Nanobody edits against a DUF2750 domain-containing protein

The target is a DUF2750 domain-containing protein from Bacteroidota: MTHKVPFEDRLAHFISEVSQHKEIWLLQADSGMFAMLEDDNDQSYLPVWALESEAGDAISGDWLDYAPEKMDLREFNQWMHELDEDGILIGVSPDENGKVLPFKGEVLRKMLEIAVRNE

The starting nanobody, with residues numbered sequentially along the chain: QVQLQESGGGLVQAGGSLRLSCAASGYTPSDYFDGWYRQAPGKEREFVAAIYWGDDTNYADSVKGRFTISRDNAKNTVYLQMNSLKPEDTAVYYCAAFVLRRPPRYYWGQGTQVTVSS

Predicted complex (target, then binder):
């Protein structure tokens, strides 16, 4: 059962889990397309979760045909570089309203690099 | 040991400006990023601004263009310049450092009250 977690604790949870398991969870359709969010200013976010169950709990509405997809942190770090070039932010731990903790890929990569090193 | 202390809060009229300061000790820049959060009565604490490595910054939509986060590494101090203040900016403002050690976590200052009167 997921309690409503304060904003600050969601980042700590995400970093702690990802640095330990070295995997990121996304949602992917059969077509190969990854789930994306867009705000009212046309800013695109790639939603990511620390755990499969968290990604699975987010399946609703437009994402009903999506499934949790695991990505190795090493592969995700490479991809974040390309996302930065395309102006796509990483949307960490979307809440029930789709609100994310937004980061540039380079910032998130650095954050995870430090966290993994300190494990 | 990370220690954070805010200052610079107070009462200001709408449209005015205020500068918050956060003196920090007990960390190295490579292991932390800094931020400001605020909490109004009856509301959850919300993100205001962050400053990362390489002086990359991020702001909440409600404050973009009005607030500026900066840091002075020589003084180990983070600032929040708040311009064009509105009554809805009234809150306790907290300085925070997100420490990337095991376990990763935020450290918080005690908070400083900002009150914006109409």
């Amino acid at each position: 059962m997921t309690h409503k977690v304060p904003f600050e604790d969601r980042l700590a949870h995400f970093i702690s889990e990802v640095s330990q398991h070295k995997e990121i969870w996304l949602l992917q359709a059969d077509s190969g397309m990854f789930a994306m969010l867009e705000d009212d200013n046309d800013q695109s976010y790639l939603p990511v979760w620390a755990l499969e169950s968290e990604a699975g709990d987010a399946i609703s509405g437009d994402w009903l045909d999506y499934a949790p997809e695991k990505m190795d942190l090493r592969e995700f770090n490479q991809w974040m570089h390309e996302l930065d070039e395309d102006g796509i932010l990483i949307g960490v731990s979307p809440d029930e309203n789709g609100k994310v903790l937004p980061f540039k890929g380079e910032v998130l990569r650095k954050m995870l690099e430090i966290a993994v090193r300190n494990e | 040991q990370v220690q954070l202390q805010e200052s610079g809060g107070g009462l200001v009229q709408a449209g005015g400006s205020l500068r918050l300061s956060c003196a920090a000790s007990g960390y190295t820049p490579s292991d932390y990023f800094d931020g400001w959060y605020r909490q109004a009565p009856g509301k959850e604490r919300e993100f205001v601004a962050a400053i990362y490595w390489g002086d990359d910054t991020n702001y909440a939509d409600s404050v973009k263009g009005r607030f500026t986060i900066s840091r002075d590494n020589a003084k180990n101090t983070v600032y929040l310049q708040m311009n064009s203040l509105k009554p809805e900016d009234t809150a306790v403002y907290y300085c925070a450092a997100f420490v990337l050690r095991r376990p990763p976590r935020y450290y918080w200052g005690q908070g400083t009250q900002v009150t914006v009167s109409s």

All structures and binding effects described here are computed predictions, not measurements.

1. The binder's Asp31, in CDR1, grazes the target's Ile114 and Asn118. Where does changing aspartate 31 to isoleucine leave it relative to the baseline, the best design so far? Far behind in predicted binding. The variant has no reliable pose, so its contacts cannot be read, though a polar residue may suit this edge of the site better.

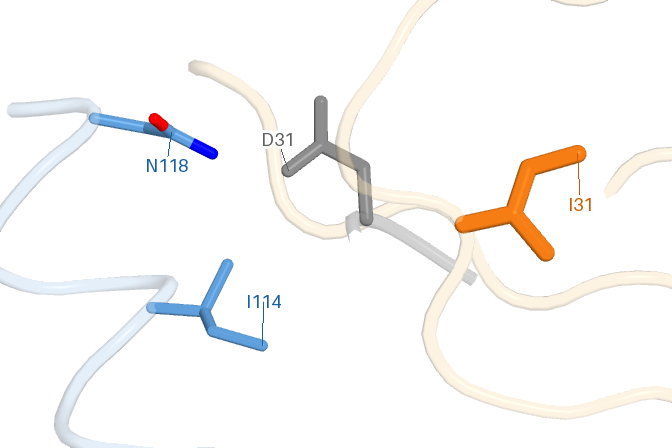
Aspartate 31 to isoleucine, overlaid on the baseline pose near the target's Ile114 and Asn118, with the old side chain gray, the new one orange and target residues blue. Here and below, any dashes link polar atoms that lie close in one sampled model; only those that persist from model to model count as bonds in the text.

2. The binder's Asp56, in CDR2, forms a salt bridge with the target's Lys104. Is aspartate 56 to tyrosine likely to gain or lose affinity? Neither; predicted affinity holds, and the aspartate stays. The ring rests against the target's Lys104 and Val107, so nonpolar contact may make up for the lost charge pair.

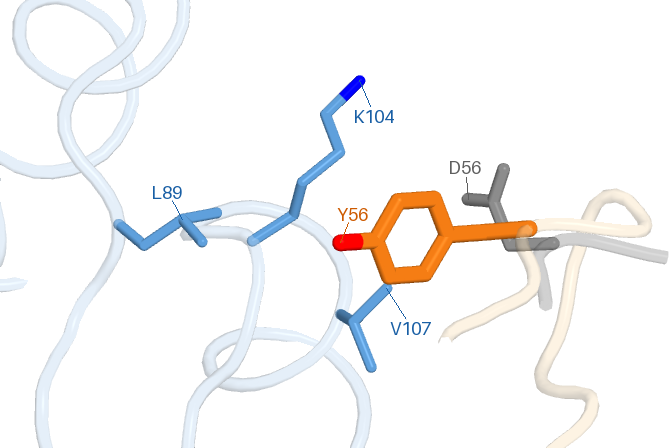
Aspartate 56 to tyrosine, with the target's Leu89, Lys104 and Val107.

3. The binder's Tyr106, in CDR3, lies against the target's Glu8 and Leu11. How would tyrosine 106 to asparagine change the interaction? It is predicted to weaken it greatly. The asparagine hydrogen-bonds to the backbone of Glu8 but leaves Leu11. New framework contacts appear, including an unfavorable approach of the binder's Glu44 to the target's Asp95. A small polar group probably cannot replace the ring's cover over the leucine.

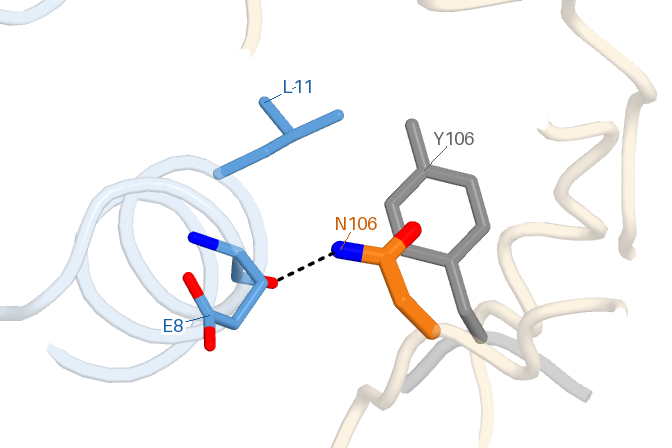
Tyrosine 106 to asparagine, with the target's Glu8 and Leu11.

4. The binder's Trp53, in CDR2, covers the target's Lys110, Met111 and Ile114, while Phe98, in CDR3, covers the target's Leu11, Ala12 and Ile15. With tryptophan 53 to phenylalanine and phenylalanine 98 to isoleucine, is binding predicted to drop? Yes, steeply, and no dependable pose emerges. Both edits shrink side chains on a largely hydrophobic surface, which may loosen the fit, but neither can be blamed alone.

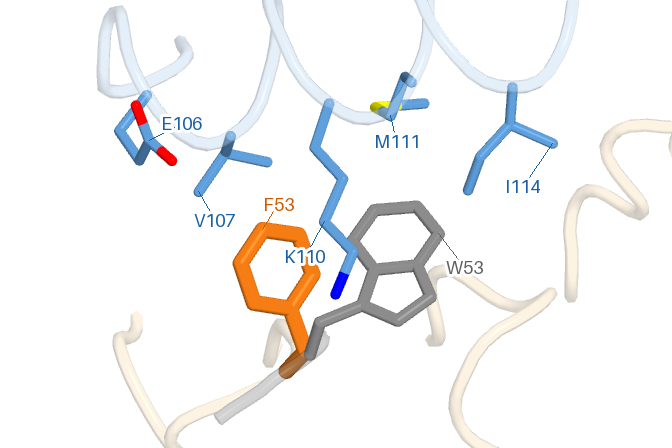
Tryptophan 53 to phenylalanine, with the target's Glu106, Val107, Lys110, Met111 and Ile114.

5. The binder's Pro104, in CDR3, sits on the target's Ile15 and Ser16. Where does proline 104 to valine stand? Ahead in predicted binding, and it becomes the baseline. The valine keeps Ile15 and trades Ser16 for the target's Ala12. Its branched hydrocarbon plausibly matches this nonpolar stretch of helix better.

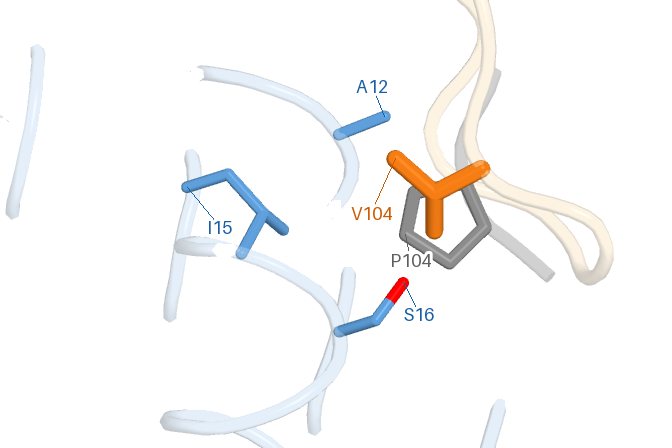
Proline 104 to valine, with the target's Ala12, Ile15 and Ser16.

6. The binder's Arg101, in CDR3, only brushes the target's Asn118. Would arginine 101 to threonine gain or lose affinity? It is predicted to lose a great deal. The threonine brushes Asn118 too. Elsewhere, the binder's Tyr106 leaves the target's Leu11, and its Tyr52 meets the target's Met111. The cause may be a change in loop shape, since the local contact hardly differs.

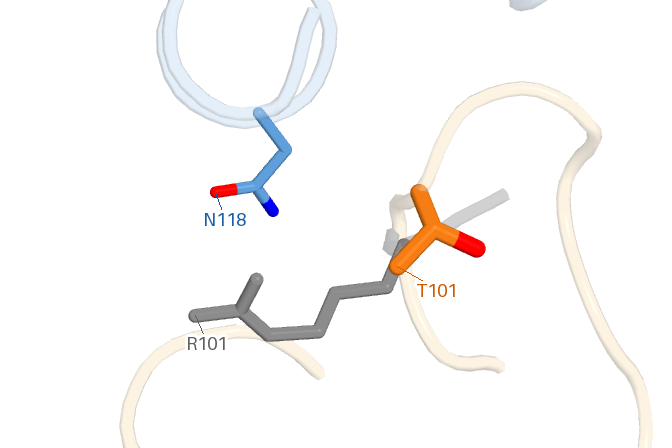
Arginine 101 to threonine, with the target's Asn118.

7. The binder's Arg105, in CDR3, makes slight contact with the target's Ala12. What would arginine 105 to proline do to the interaction? It would weaken it severely, by prediction, leaving no trustworthy pose. Proline restricts the backbone and removes an amide hydrogen, which could misplace the neighboring binder residues Val104 and Tyr106.

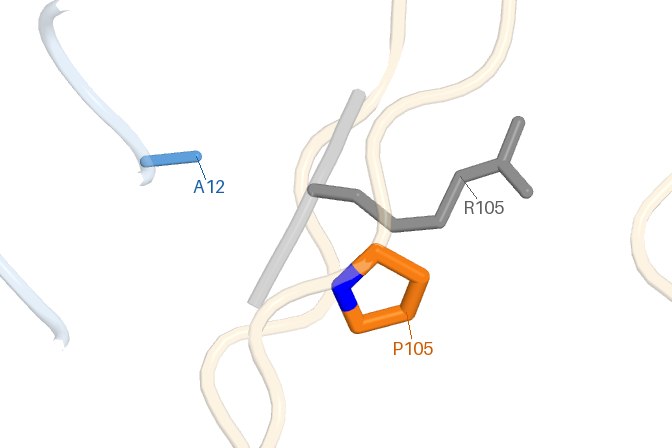
Arginine 105 to proline, with the target's Ala12.

8. In this baseline, the binder's Arg102, in CDR3, skims the target's Ser19, Gln20 and Glu119. Suppose the edit is arginine 102 to glutamate: does predicted binding drop? No, it stays level, and the arginine is retained. The glutamate makes no lasting contact with the target. The charge reversal is probably tolerated because the side chain can remain in solvent.

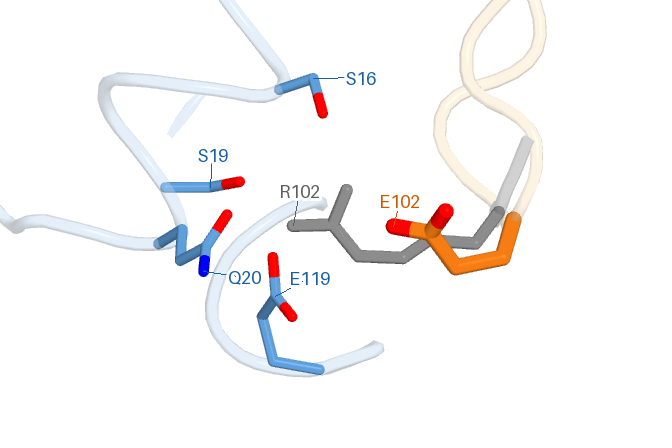
Arginine 102 to glutamate, with the target's Ser16, Ser19, Gln20 and Glu119.

9. The binder's Asn58, in CDR2, grazes the target's Pro102, and its Phe98 covers the target's Leu11, Ala12 and Ile15. Where does a candidate with asparagine 58 to tyrosine and phenylalanine 98 to leucine stand? Far behind in predicted binding. The tyrosine still only grazes Pro102, and the leucine loses Ile15. New contacts, from the binder's Arg45 to the target's Glu8 and its Val104 to the target's Ser16, do not compensate. Reduced hydrophobic cover is a plausible cause, but the two edits are not tested separately.

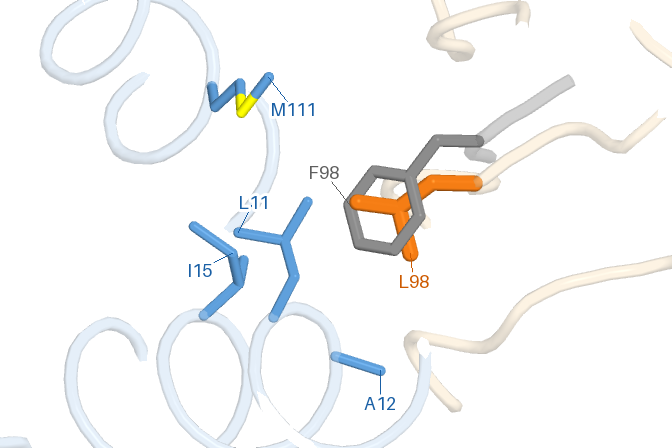
Phenylalanine 98 to leucine, with the target's Leu11, Ala12, Ile15 and Met111.

10. The binder's Leu100, in CDR3, nestles against the target's Met111 and Ile114, and its backbone hydrogen-bonds to the target's Asn118. Is leucine 100 to phenylalanine likely to gain or lose affinity? The prediction is a loss. The ring keeps those contacts and adds the target's Ile15, while the binder's Tyr52 reaches Met111. These contacts do not explain the decline, though the ring may be too bulky here.

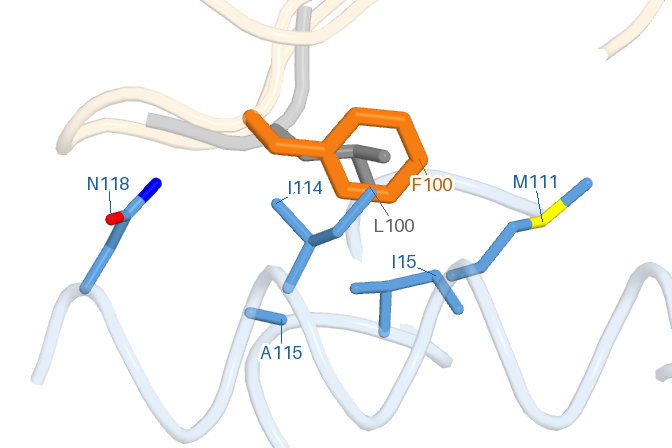
Leucine 100 to phenylalanine, with the target's Ile15, Met111, Ile114, Ala115 and Asn118.

11. The binder's Val104 touches the target's Ala12 and Ile15. How would valine 104 to isoleucine affect the interaction? It is predicted to strengthen it, and the isoleucine is carried forward. The new residue concentrates on Ile15, and the binder's Tyr106 gains the target's Phe7. A slightly larger side chain that keeps valine's branching may fit Ile15 more snugly.

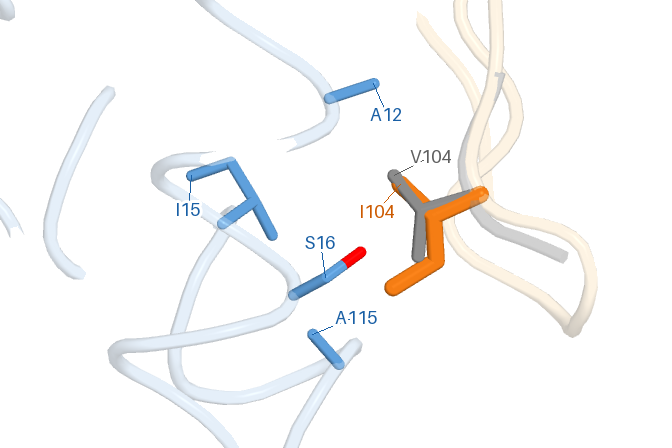
Valine 104 to isoleucine, with the target's Ala12, Ile15, Ser16 and Ala115.

12. The binder's Arg101 still just brushes the target's Asn118. With arginine 101 to asparagine, is binding predicted to fall? No, it stays level, and the baseline is unchanged. The asparagine makes the same light contact, and the binder's Tyr106 lets go of the target's Phe7 at no evident cost. Neither arginine's charge nor its length seems necessary here.

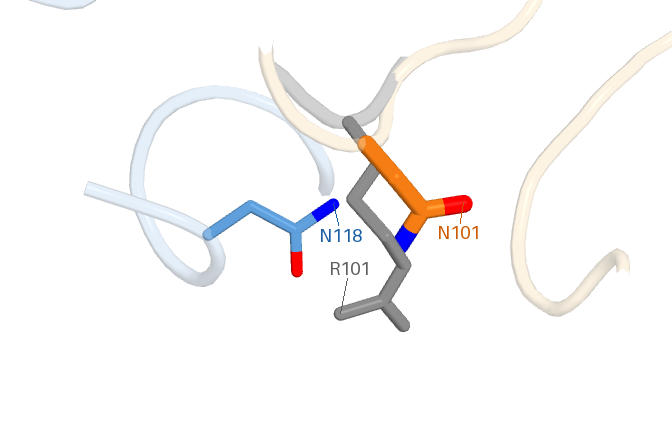
Arginine 101 to asparagine, with the target's Asn118.

13. Starting again from that light contact with the target's Asn118, where does the binder's arginine 101 to tyrosine stand? Level in predicted binding, so it is not adopted. The ring lies more fully against Asn118, apparently to little benefit. Since both asparagine and tyrosine are tolerated, threonine's trouble may come from its branching next to the backbone.

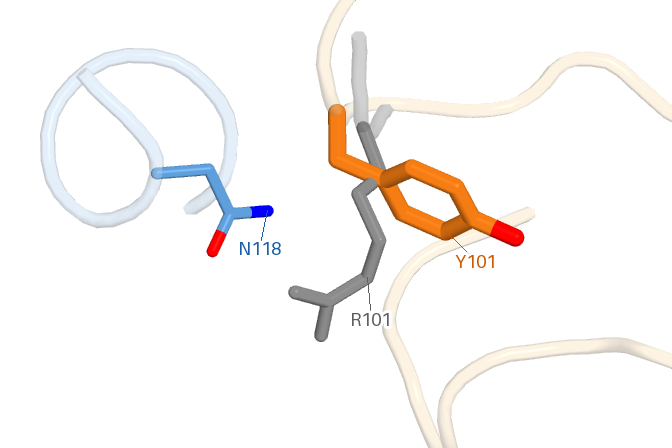
Arginine 101 to tyrosine, with the target's Asn118.

14. The binder's Pro29 and Tyr32, both in CDR1, have no persistent contact with the target. Would proline 29 to phenylalanine together with tyrosine 32 to arginine gain or lose affinity? The pair is predicted to gain, and both edits join the baseline. Neither new residue holds a contact with the target, but the binder's Leu100 now reaches the target's Ala115 and its Arg101 settles against the target's Asn118. CDR1 may be helping to position CDR3, though the credit cannot be divided between the edits.

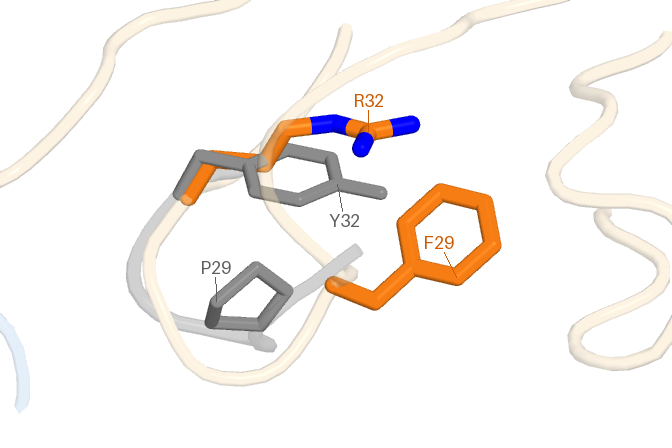
Proline 29 to phenylalanine and tyrosine 32 to arginine in the superimposed designs, with no target residue near enough to draw.

15. With the binder's Arg101 now resting on the target's Asn118, how would arginine 101 to threonine change the interaction? It is predicted to weaken it greatly. The threonine only grazes Asn118, and the pose shifts. The binder's Asp31 loses its hydrogen bond to Asn118, and its Phe98 leaves the target's Leu11 and Ala12. Fresh contacts with the target's Phe7, Val107 and Met111 do not offset this. The result again suggests that threonine disturbs the shape of CDR3.

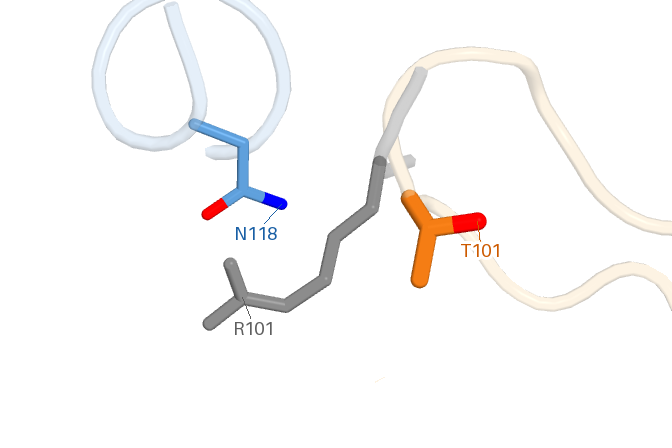
Arginine 101 to threonine, beside the target's Asn118.

16. The binder's Ile104 lies against the target's Ile15. Given isoleucine 104 to methionine, is binding predicted to drop? Yes, and the isoleucine stays. The methionine keeps Ile15 and extends to the target's Ala115, so lost contacts are not the explanation. A flexible, unbranched chain may be costlier to fix in place than a compact, branched one.

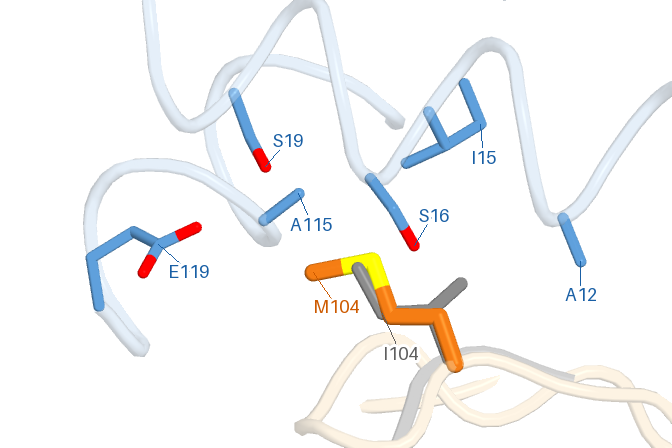
Isoleucine 104 to methionine, with the target's Ala12, Ile15, Ser16, Ser19, Ala115 and Glu119.

17. The binder's Tyr52, in CDR2, rests on the target's Phe103 and Val107. Its Arg102 now lies along the target's Ser16, hydrogen-bonds to that residue's backbone and to Ser19, and forms a salt bridge with Glu119. Where does tyrosine 52 to serine with arginine 102 to tyrosine stand? Far behind in predicted binding. The serine barely reaches Val107. The new tyrosine keeps a hydrogen bond to Ser19 and leans on the target's Gln20, Asn118 and Glu119, without the salt bridge. The binder's Phe33, Leu100 and Arg101 also lose contacts. Either the missing ring or the missing charge could be responsible.

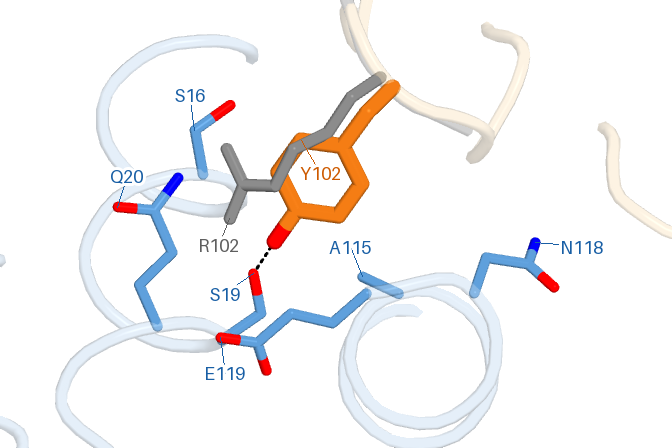
Arginine 102 to tyrosine, with the target's Ser16, Ser19, Gln20, Ala115, Asn118 and Glu119.

The best design overall is candidate 14, which carries proline 29 to phenylalanine, tyrosine 32 to arginine and proline 104 to isoleucine, reached by way of valine. It is predicted to bind far better than the start, with a confidently modelled interface: QVQLQESGGGLVQAGGSLRLSCAASGYTFSDRFDGWYRQAPGKEREFVAAIYWGDDTNYADSVKGRFTISRDNAKNTVYLQMNSLKPEDTAVYYCAAFVLRRPIRYYWGQGTQVTVSS

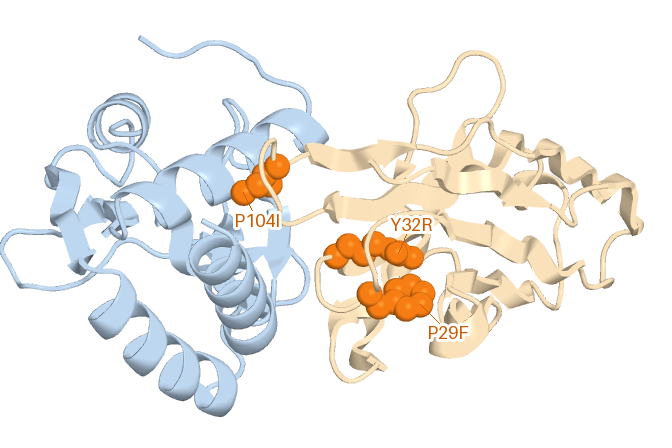
The final complex, with the target pale blue, the binder pale orange and side chains that differ from the start as orange spheres.

What does this target want from a binder? The predictions favor close hydrophobic cover of two helical stretches. On the first, the target's Phe7, Leu11, Ala12 and Ile15 are shared among the binder's Phe33, Tyr37, Phe98, Ile104, Tyr106 and Trp108. On the second, the target's Val107, Met111, Ile114 and Ala115 are covered by the binder's Phe33, Tyr52, Trp53 and Leu100. Single edits favor isoleucine at binder position 104, leucine over phenylalanine at 100 and tyrosine over asparagine at 106. Keeping the large rings at 52, 53 and 98 also looks prudent, though that evidence comes only from paired edits.

Around this core, the models favor keeping the binder's Asp31 and the backbone of Leu100 hydrogen-bonded to the target's Asn118, along with the Phe29 and Arg32 pair in CDR1. The binder's salt bridges seem more negotiable: tyrosine can replace Asp56, and glutamate can replace Arg102, at least in a baseline where that arginine is loosely engaged. The predictions argue against isoleucine at binder position 31, threonine at 101, proline at 105, and added bulk or length at 100 and 104 just to reach more of the target.